Mutating a nanobody against a bacterial monooxygenase

The target was the antibiotic biosynthesis monooxygenase from a Solirubrobacterales bacterium, possibly just one domain of it: MTITVCVDMEFKPEEIDDVVAGLAAMLPDTRAFDGCLSVHTVQRADDPAHVRLIERWESRAAQERYAAWRAQSPNGLADAFVTPPAFTYFDELPDV

The starting nanobody, numbered sequentially along its chain rather than by an antibody scheme: QVQLQESGGGLVQAGGSLRLSCAASGRDLPLVQYGWFRQAPGKEREFVTAINLVFGFTNYADSVKGRFTISRDNAKNTAYLQMNSLKPEDTAVYYCAGAVYLVNSDSGEYDYWGQGTQVTVSS

Computed backbone of the complex, before any changes:
């Protein structure tokens, strides 16, 4: 079942340019991962330090394999977070 | 099936230190998030700390900040909880929790739970 995952991230304002550059380097691999349908990255218009990833995956299992793969590799985002990242999972409504 | 096994609990005097381990086994893919929770007698289980392995983020309950440190060893599929400057109010059964997908770190929504290890801090 196709799922959507929203990842909400709040970063230190002084780090946001480096975060955006880091995401630009990281997300092509996410988009290429087997079972990833799309990744859209947005900033809040009223809070540019707030970034949301909107990820579509062919299945929960595909997203789990991606998360396991990513968990084995260091990334540079950890020190930039102000608060813990938040995850929200959605089932897609067909034909709407 | 994932199994989580805690070790390293015991009796320690106030001001002392303990290191808990949580070994994960029984899965082809590694866990992507580990959490530690604790439950004192007559109280509800409470969040202690968590590590998100995808983003590398760690989160701590206010009561343990500066005294406890979560870490992990990727090669051993093991998470650790270093507990320093222990106080009698830290006395509890400590539970390791693990997830195969990302969850909100302080929630009880983890997929797998260990059986717990007792930590007792005497004054």
């Amino acid at each position: 079942m196709t799922i959507t995952v929203c990842v909400d991230m709040e970063f230190k304002p002084e780090e946001i340019d480096d975060v955006v550059a880091g995401l630009a380097a990281m997300l092509p691999d996410t988009r290429a991962f087997d079972g990833c349908l799309s990744v859209h990255t947005v900033q809040r218009a009223d809070d540019p330090a707030h970034v949301r990833l909107i990820e579509r995956w062919e299945s929960r299992a595909a997203q789990e394999r991606y998360a396991a793969w990513r968990a084995q590799s260091p990334n540079g985002l950890a020190d930039a977070f102000v608060t813990p990242p938040a995850f929200t999972y959605f089932d897609e409504l067909p034909d709407v | 099936q994932v199994q989580l096994q805690e070790s390293g609990g015991g009796l320690v005097q106030a001001g002392g230190s303990l290191r808990l381990s949580c070994a994960a086994s029984g899965r082809d893919l590694p866990l992507v998030q580990y959490g530690w929770f604790r439950q004192a007698p007559g109280k509800e289980r409470e969040f202690v700390t968590a590590i998100n392995l995808v983003f590398g983020f760690t989160n701590y309950a206010d009561s343990v900040k500066g005294r406890f440190t979560i870490s992990r060893d990727n090669a051993k599929n093991t998470a650790y909880l270093q507990m320093n400057s222990l106080k009698p109010e830290d006395t509890a059964v400590y539970y390791c929790a693990g997830a195969v997908y990302l969850v909100n770190s302080d929630s009880g929504e983890y997929d797998y739970w260990g059986q717990g290890t007792q930590v007792t801090v005497s004054s």

All structures here were computed rather than measured, and every verdict on binding comes from a predicted score for the interface.

The first variant carried S105A, in CDR3, and scored below the starting design. The binder's Ser105 had only grazed the target's Pro84, and alanine kept no consistent contact at all. Over in CDR2, the nanobody's Phe55 also lost touch with the target's Leu77. The serine hydroxyl may have helped hold the loop in shape, though so faint a contact says little about the cause. The starting design remained the running best.

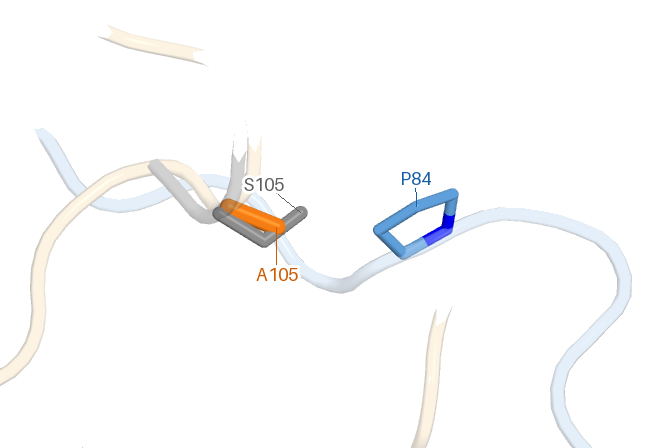
S105A beside the target's Pro84, with the old side chain in gray, the new one in orange and the target in blue. Only one of the repeated predictions is pictured each time, with dashes for its possible hydrogen bonds; only those that persist from model to model count as bonds in the text.

G56T, in CDR2, left predicted affinity essentially unchanged. Glycine had brushed the target's Ala78, and threonine did no more, while the binder's Leu29 came away from the target's Ala68. There seemed to be room for a small branched side chain here, but little for it to do. The mutation was not kept.

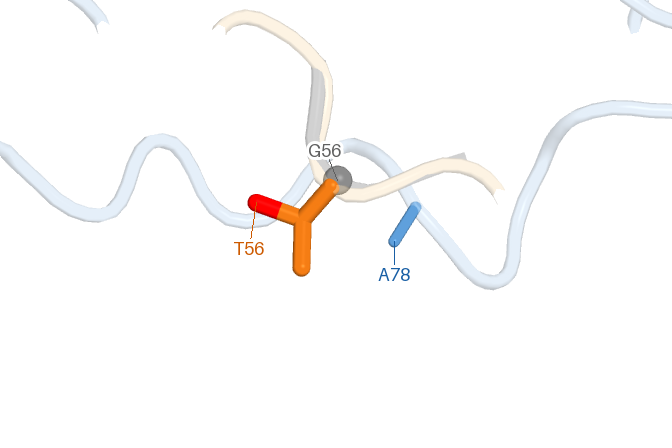
G56T with the target's Ala78.

With L53S, also in CDR2, computed binding went down. The binder's Leu53 had rested against Ala71 on a target helix, and serine still reached that residue. The nanobody's Tyr101 picked up the target's Glu64, but its Leu29 lost Ala68 and its Phe55 lost Leu77. A small polar side chain is probably a poorer cover for an alanine methyl group than leucine is, and it may also give the rest of CDR2 less support.

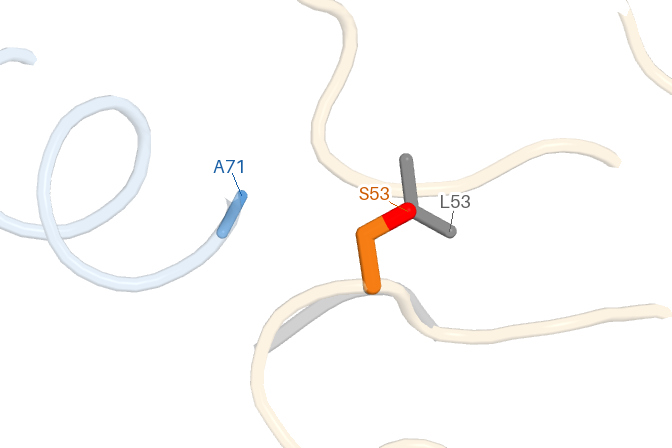
L53S with the target's Ala71.

N104Q, in CDR3, was inferior to the running best by the score. The binder's Asn104 had made a hydrogen bond to the backbone of Phe87, on a target strand. Glutamine has the same amide one carbon farther out, and it lay against the neighboring Ala86 without making that bond. New contacts from the binder's Tyr101 to the target's Arg60 and Glu64 did not make up the difference. Since a backbone partner has little freedom to move, the length of the side chain likely mattered as much as its chemistry.

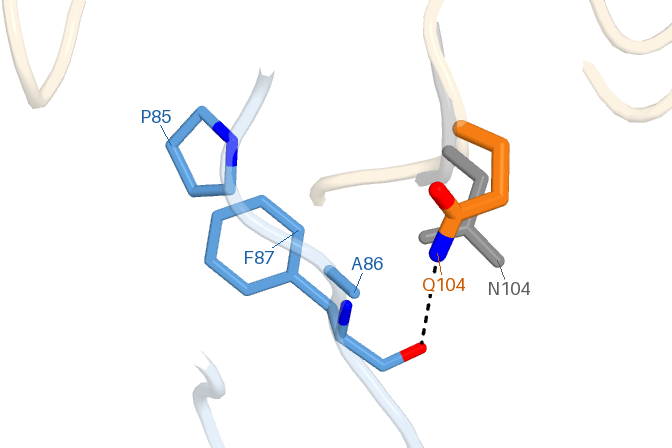
N104Q with Pro85, Ala86 and Phe87 of the target.

The double mutation V32D/F55D, spanning CDR1 and CDR2, was expected to be a far weaker binder. The nanobody's Val32 had sat on the target's helical Ala67, Ala68 and Ala71, while its Phe55 had reached in among Val7, Met9, Leu77, Phe81 and Phe87. With both replaced, the complex could not be modelled with any confidence. Burying a carboxylate among nonpolar groups costs it its water and offers no partner in return, which could have been the trouble at either site. The variant could not show how the damage was divided between them.

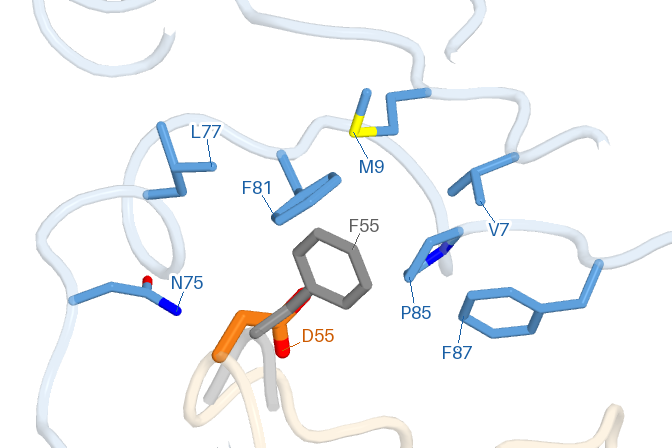
F55D, with the variant laid onto the earlier design's pose, among the target's Val7, Met9, Asn75, Leu77, Phe81, Pro85 and Phe87.

Y101F, in CDR3, scored about level with the running best. Phenylalanine leaned on the target's Tyr89 just as tyrosine had, and the only loss was between the binder's Leu29 and the target's Ala68. The hydroxyl at position 101 apparently contributed little. Tyrosine stayed in place.

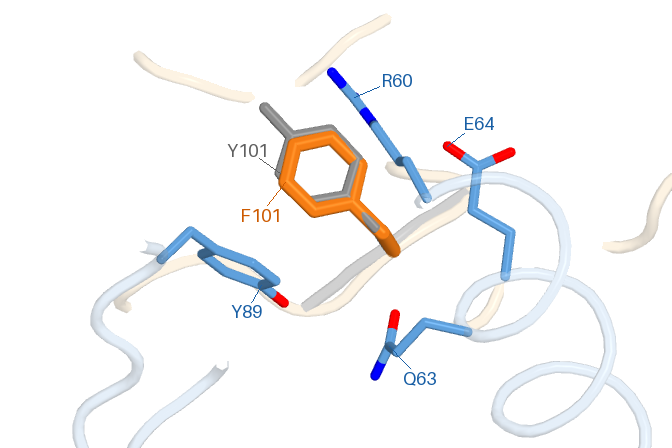
Y101F with the target's Arg60, Gln63, Glu64 and Tyr89.

Predicted affinity decreased with N104M. The hydrogen bond from the binder's asparagine to the backbone of the target's Phe87 disappeared, and methionine found no lasting contact to replace it, although the binder's Tyr101 gained the target's Arg60. A flexible, nonpolar side chain has little to offer a polar backbone group, so this result pointed the same way as the glutamine had.

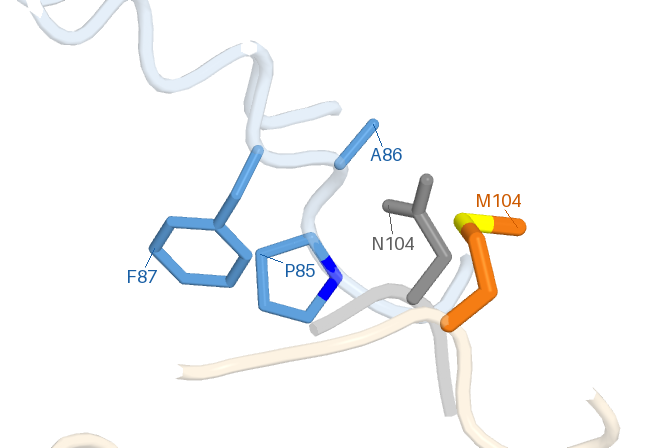
N104M with the target's Pro85, Ala86 and Phe87.

Q33T, in CDR1, made no real difference to computed binding. Neither glutamine nor threonine held a stable contact with the target, so a neutral result was unsurprising. The binder's Leu29 again slipped off the target's Ala68, a contact that seemed easy to lose without consequence. The mutation was set aside.

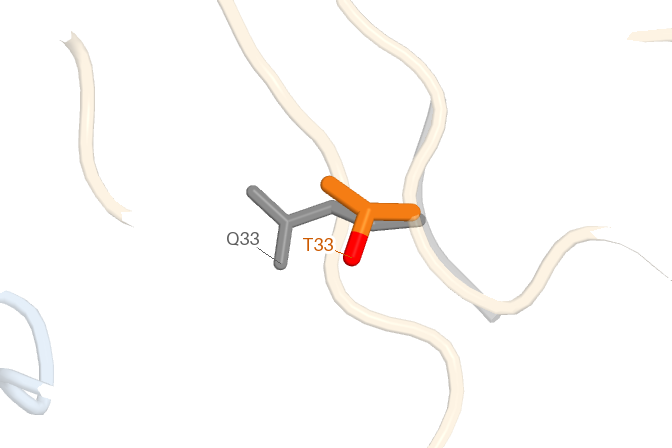
Q33T, with no target residue near enough to be drawn.

L53F was neither superior nor inferior by the score. The ring lay on the target's Ala71, as the binder's leucine had, and Leu29 of the nanobody once more let go of Ala68. Together with the serine result, this suggested that position 53 benefited from a sizable hydrophobic side chain but gained nothing from an aromatic one. The starting design was still the running best.

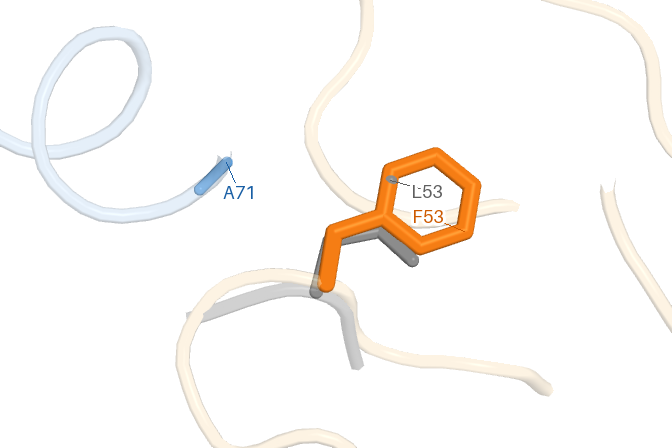
L53F with Ala71 of the target.

Computed binding went down sharply with N104L. Leucine is close to asparagine in size and branching, but its side chain cannot hydrogen bond, and the link to the target's Phe87 backbone gave way to no reliable contact. Elsewhere the binder's Val54 left the target's Ala71, whose backbone took a hydrogen bond from the binder's Asn74. Shape alone was evidently not enough at position 104, though the contacts did not make clear why leucine fared worse than methionine.

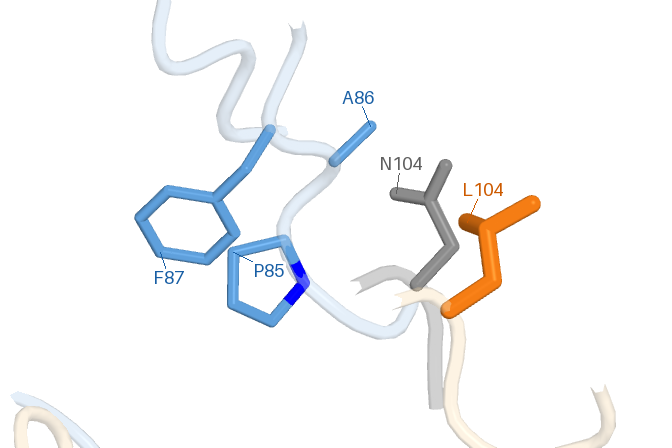
N104L with the target's Pro85, Ala86 and Phe87.

L102M, in CDR3, scored above the running best. Like leucine, methionine lay against the target's Phe87 and made a hydrogen bond through its own backbone to Tyr89. The differences appeared elsewhere: the binder's Phe57 exchanged the target's Phe81 for Phe87, its Phe55 lost Met9, and its Leu29 lost Ala68. An unbranched, flexible side chain may have fitted the aromatic surface more comfortably, but the contacts alone did not establish that. This variant became the running best, and Met102 was carried forward.

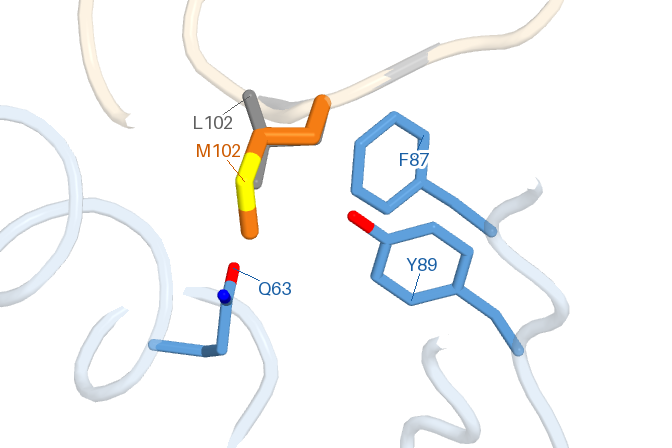
L102M with the target's Gln63, Phe87 and Tyr89.

Y101W/V103T, a pair in CDR3, was expected to be a weaker binder than the L102M design. Where the binder's Tyr101 had rested on the target's Tyr89, tryptophan spread over Ile3, Arg60 and Glu64 as well. Threonine at 103 only skimmed the target's Phe87, as valine had. The binder's Asp111 formed a salt bridge with the target's Arg60, and its Phe57 moved from Phe87 to Phe81 and Thr83. The broader footprint did not translate into a better prediction, and neither mutation could be blamed separately. Both were dropped.

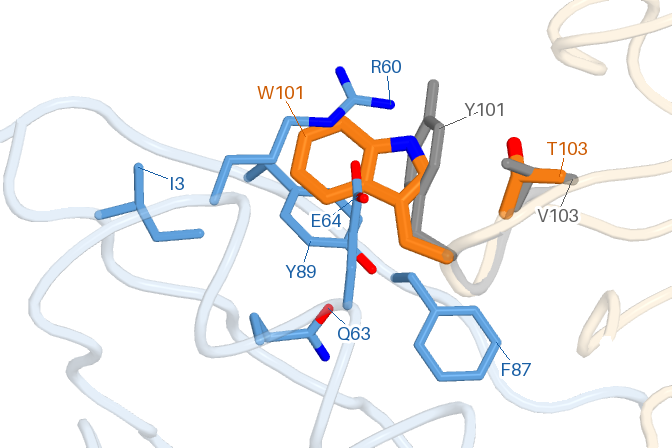
Y101W/V103T with the target's Ile3, Arg60, Gln63, Glu64, Phe87 and Tyr89.

With Y101R, predicted affinity increased. Arginine kept the contact with the target's Tyr89, while the binder's Phe57 regained Phe81 and its Pro30 lost Ala68. Arginine can lay its long chain and flat, charged tip against an aromatic ring, which might have suited Tyr89 better than another ring did. The target's Glu64 was nearby, but so was the like-charged Arg60, and no new salt bridge appeared to explain the gain. The running best now carried Y101R/L102M.

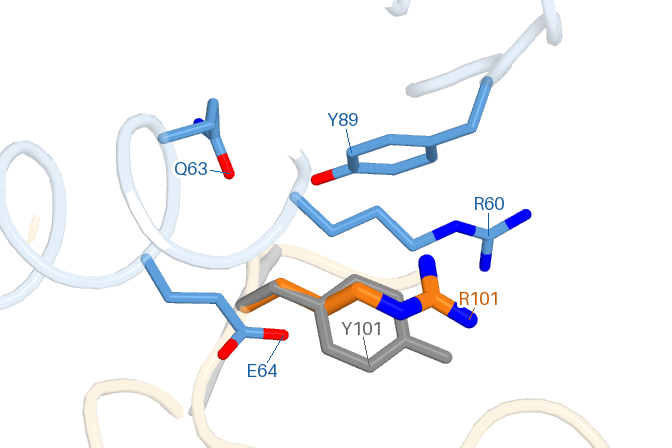
Y101R with the target's Arg60, Gln63, Glu64 and Tyr89.

G56L left computed binding roughly where it was. In place of glycine's glancing contact with the target's Ala78, leucine settled against Pro74. In CDR1, the binder's Leu29 and Pro30 picked up the target's Ala68 and Gln72, respectively. As with threonine, position 56 accepted a larger side chain without rewarding it, so glycine was retained.

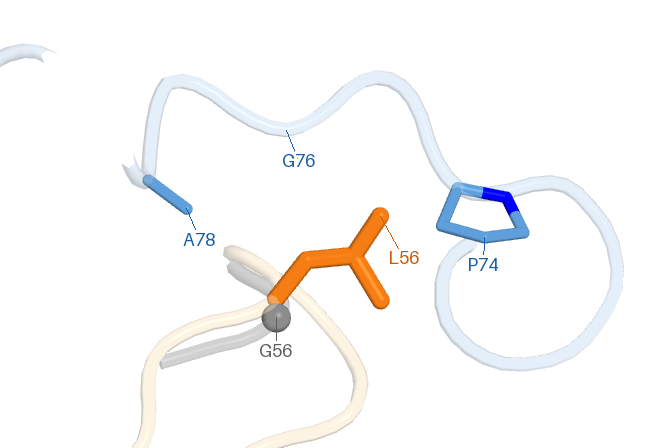
G56L with the target's Pro74, Gly76 and Ala78.

N104H scored far below the running best. In that design the binder's Asn104 both touched the target's Phe87 and hydrogen bonded to its backbone, whereas histidine hardly reached it. The disturbance extended to CDR2, where Val54 lost the target's Ala67, and Phe55 lost Val7 and Leu77 while gaining Pro85. The binder's Arg101 also came up against the target's Arg60. Histidine can form hydrogen bonds, but its ring presumably could not adopt the geometry of the short amide. Every replacement tried here had lost the same bond and lowered predicted affinity.

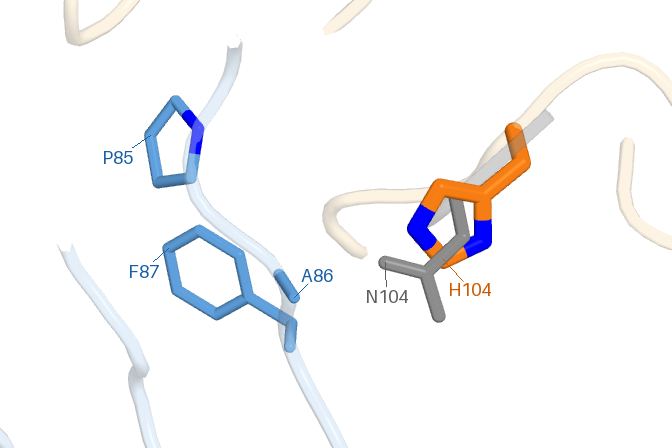
N104H with the target's Pro85, Ala86 and Phe87.

R101W was inferior by the score. Tryptophan kept arginine's contact with the target's Tyr89 and added Arg60. The binder's Asp111 again formed a salt bridge with Arg60 and its Pro30 returned to Ala68, but its Asn104 no longer packed against Phe87. The bulky indole may have nudged CDR3 away from its best fit along the target strand. This time tryptophan was the only change, showing that the predictions preferred arginine despite its smaller footprint. Arg101 stayed.

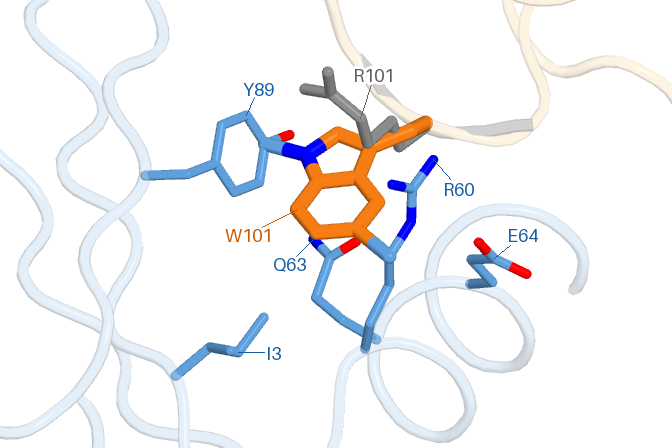
R101W with the target's Ile3, Arg60, Gln63, Glu64 and Tyr89.

F57Y/M102L, which added a hydroxyl in CDR2 and restored the original leucine in CDR3, scored about the same as the running best. The binder's Tyr57 kept the target's Phe81, Pro84 and Pro85 but lost Phe87. Leu102 preserved methionine's contact with Phe87 and its backbone hydrogen bond to Tyr89. The binder's Val54 gained a backbone-to-backbone hydrogen bond with the target's Asn75, and its Phe55 gained Met9 and Asn75. Tyrosine might have offset the loss of methionine, or methionine might have mattered less once Arg101 was present; the pair could not distinguish these. Phe57 and Met102 were retained.

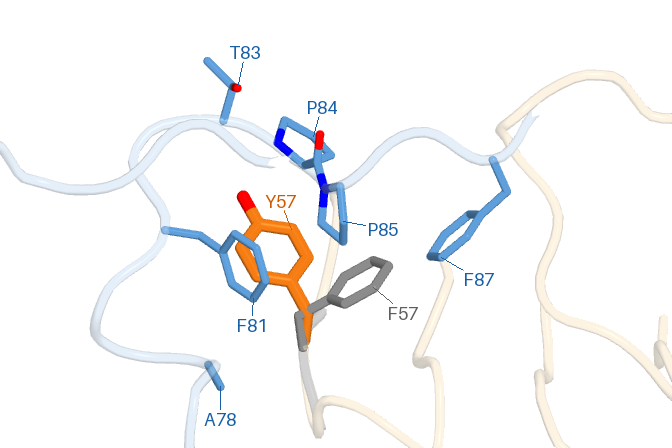
F57Y with the target's Ala78, Phe81, Thr83, Pro84, Pro85 and Phe87.

Computed binding went up with F55W/V100R. The binder's Phe55, in CDR2, had been touching the target's Val7, Leu77, Phe81 and Phe87. Tryptophan held on to these and also reached Met9, Leu23, Met26 and the target's own Leu53, suggesting a hydrophobic pocket that the smaller ring had only partly filled. In CDR3, Val100 had simply rested against the target's Glu64, whereas arginine kept that contact and added a salt bridge. The binder's Pro30 also regained Ala68. Both mutations made chemical sense, but neither was tested alone, so the credit belonged to the pair. Both were kept in the new running best.

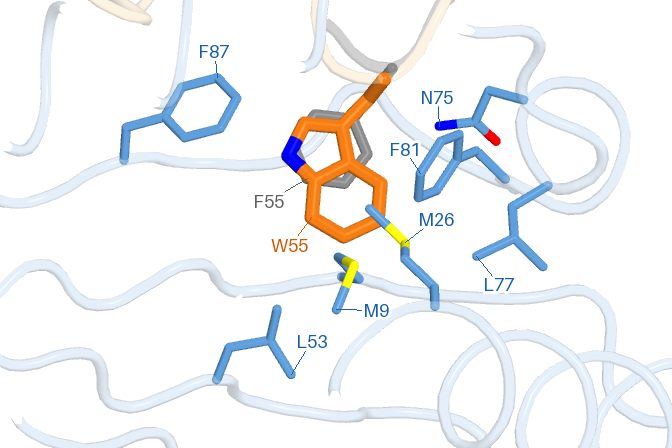
F55W with the target's Met9, Met26, Leu53, Asn75, Leu77, Phe81 and Phe87.

That design, F55W/V100R/Y101R/L102M, was the best overall. It scored far above the starting nanobody, and its interface was predicted with confidence.

Its sequence was: QVQLQESGGGLVQAGGSLRLSCAASGRDLPLVQYGWFRQAPGKEREFVTAINLVWGFTNYADSVKGRFTISRDNAKNTAYLQMNSLKPEDTAVYYCAGARRMVNSDSGEYDYWGQGTQVTVSS

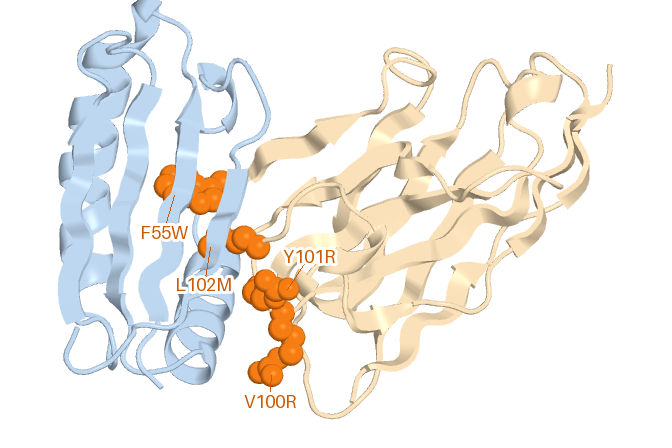
The whole final complex, with the target in pale blue, the binder in pale orange and the side chains that differ from the start as orange spheres.

Against this target, the predictions favored a binder with a large aromatic side chain at position 55, filling the pocket lined by the target's Val7, Met9, Leu23, Met26, Leu53, Leu77, Phe81 and Phe87. Beside it, an aromatic ring at binder position 57 covered Phe81, Pro84 and Pro85. Nonpolar side chains at binder positions 32, 53 and 54 lay along the target helix bearing Ala67, Ala68 and Ala71, with leucine or phenylalanine preferred to serine at 53.

In CDR3, the predictions favored asparagine at 104 for its hydrogen bond to the target's Phe87 backbone, and a hydrophobic residue at 102, with methionine preferred when tested alone, lying on Phe87 while its backbone bonded to Tyr89. They also favored arginine at 101 against Tyr89 and, at least alongside Trp55, arginine at 100 paired with the target's Glu64. The changes tried at binder positions 33 and 56 mattered little. The predictions argued against replacing Asn104, trimming Ser105 to alanine, putting tryptophan at 101, or placing aspartates on the nonpolar surfaces at 32 and 55 together.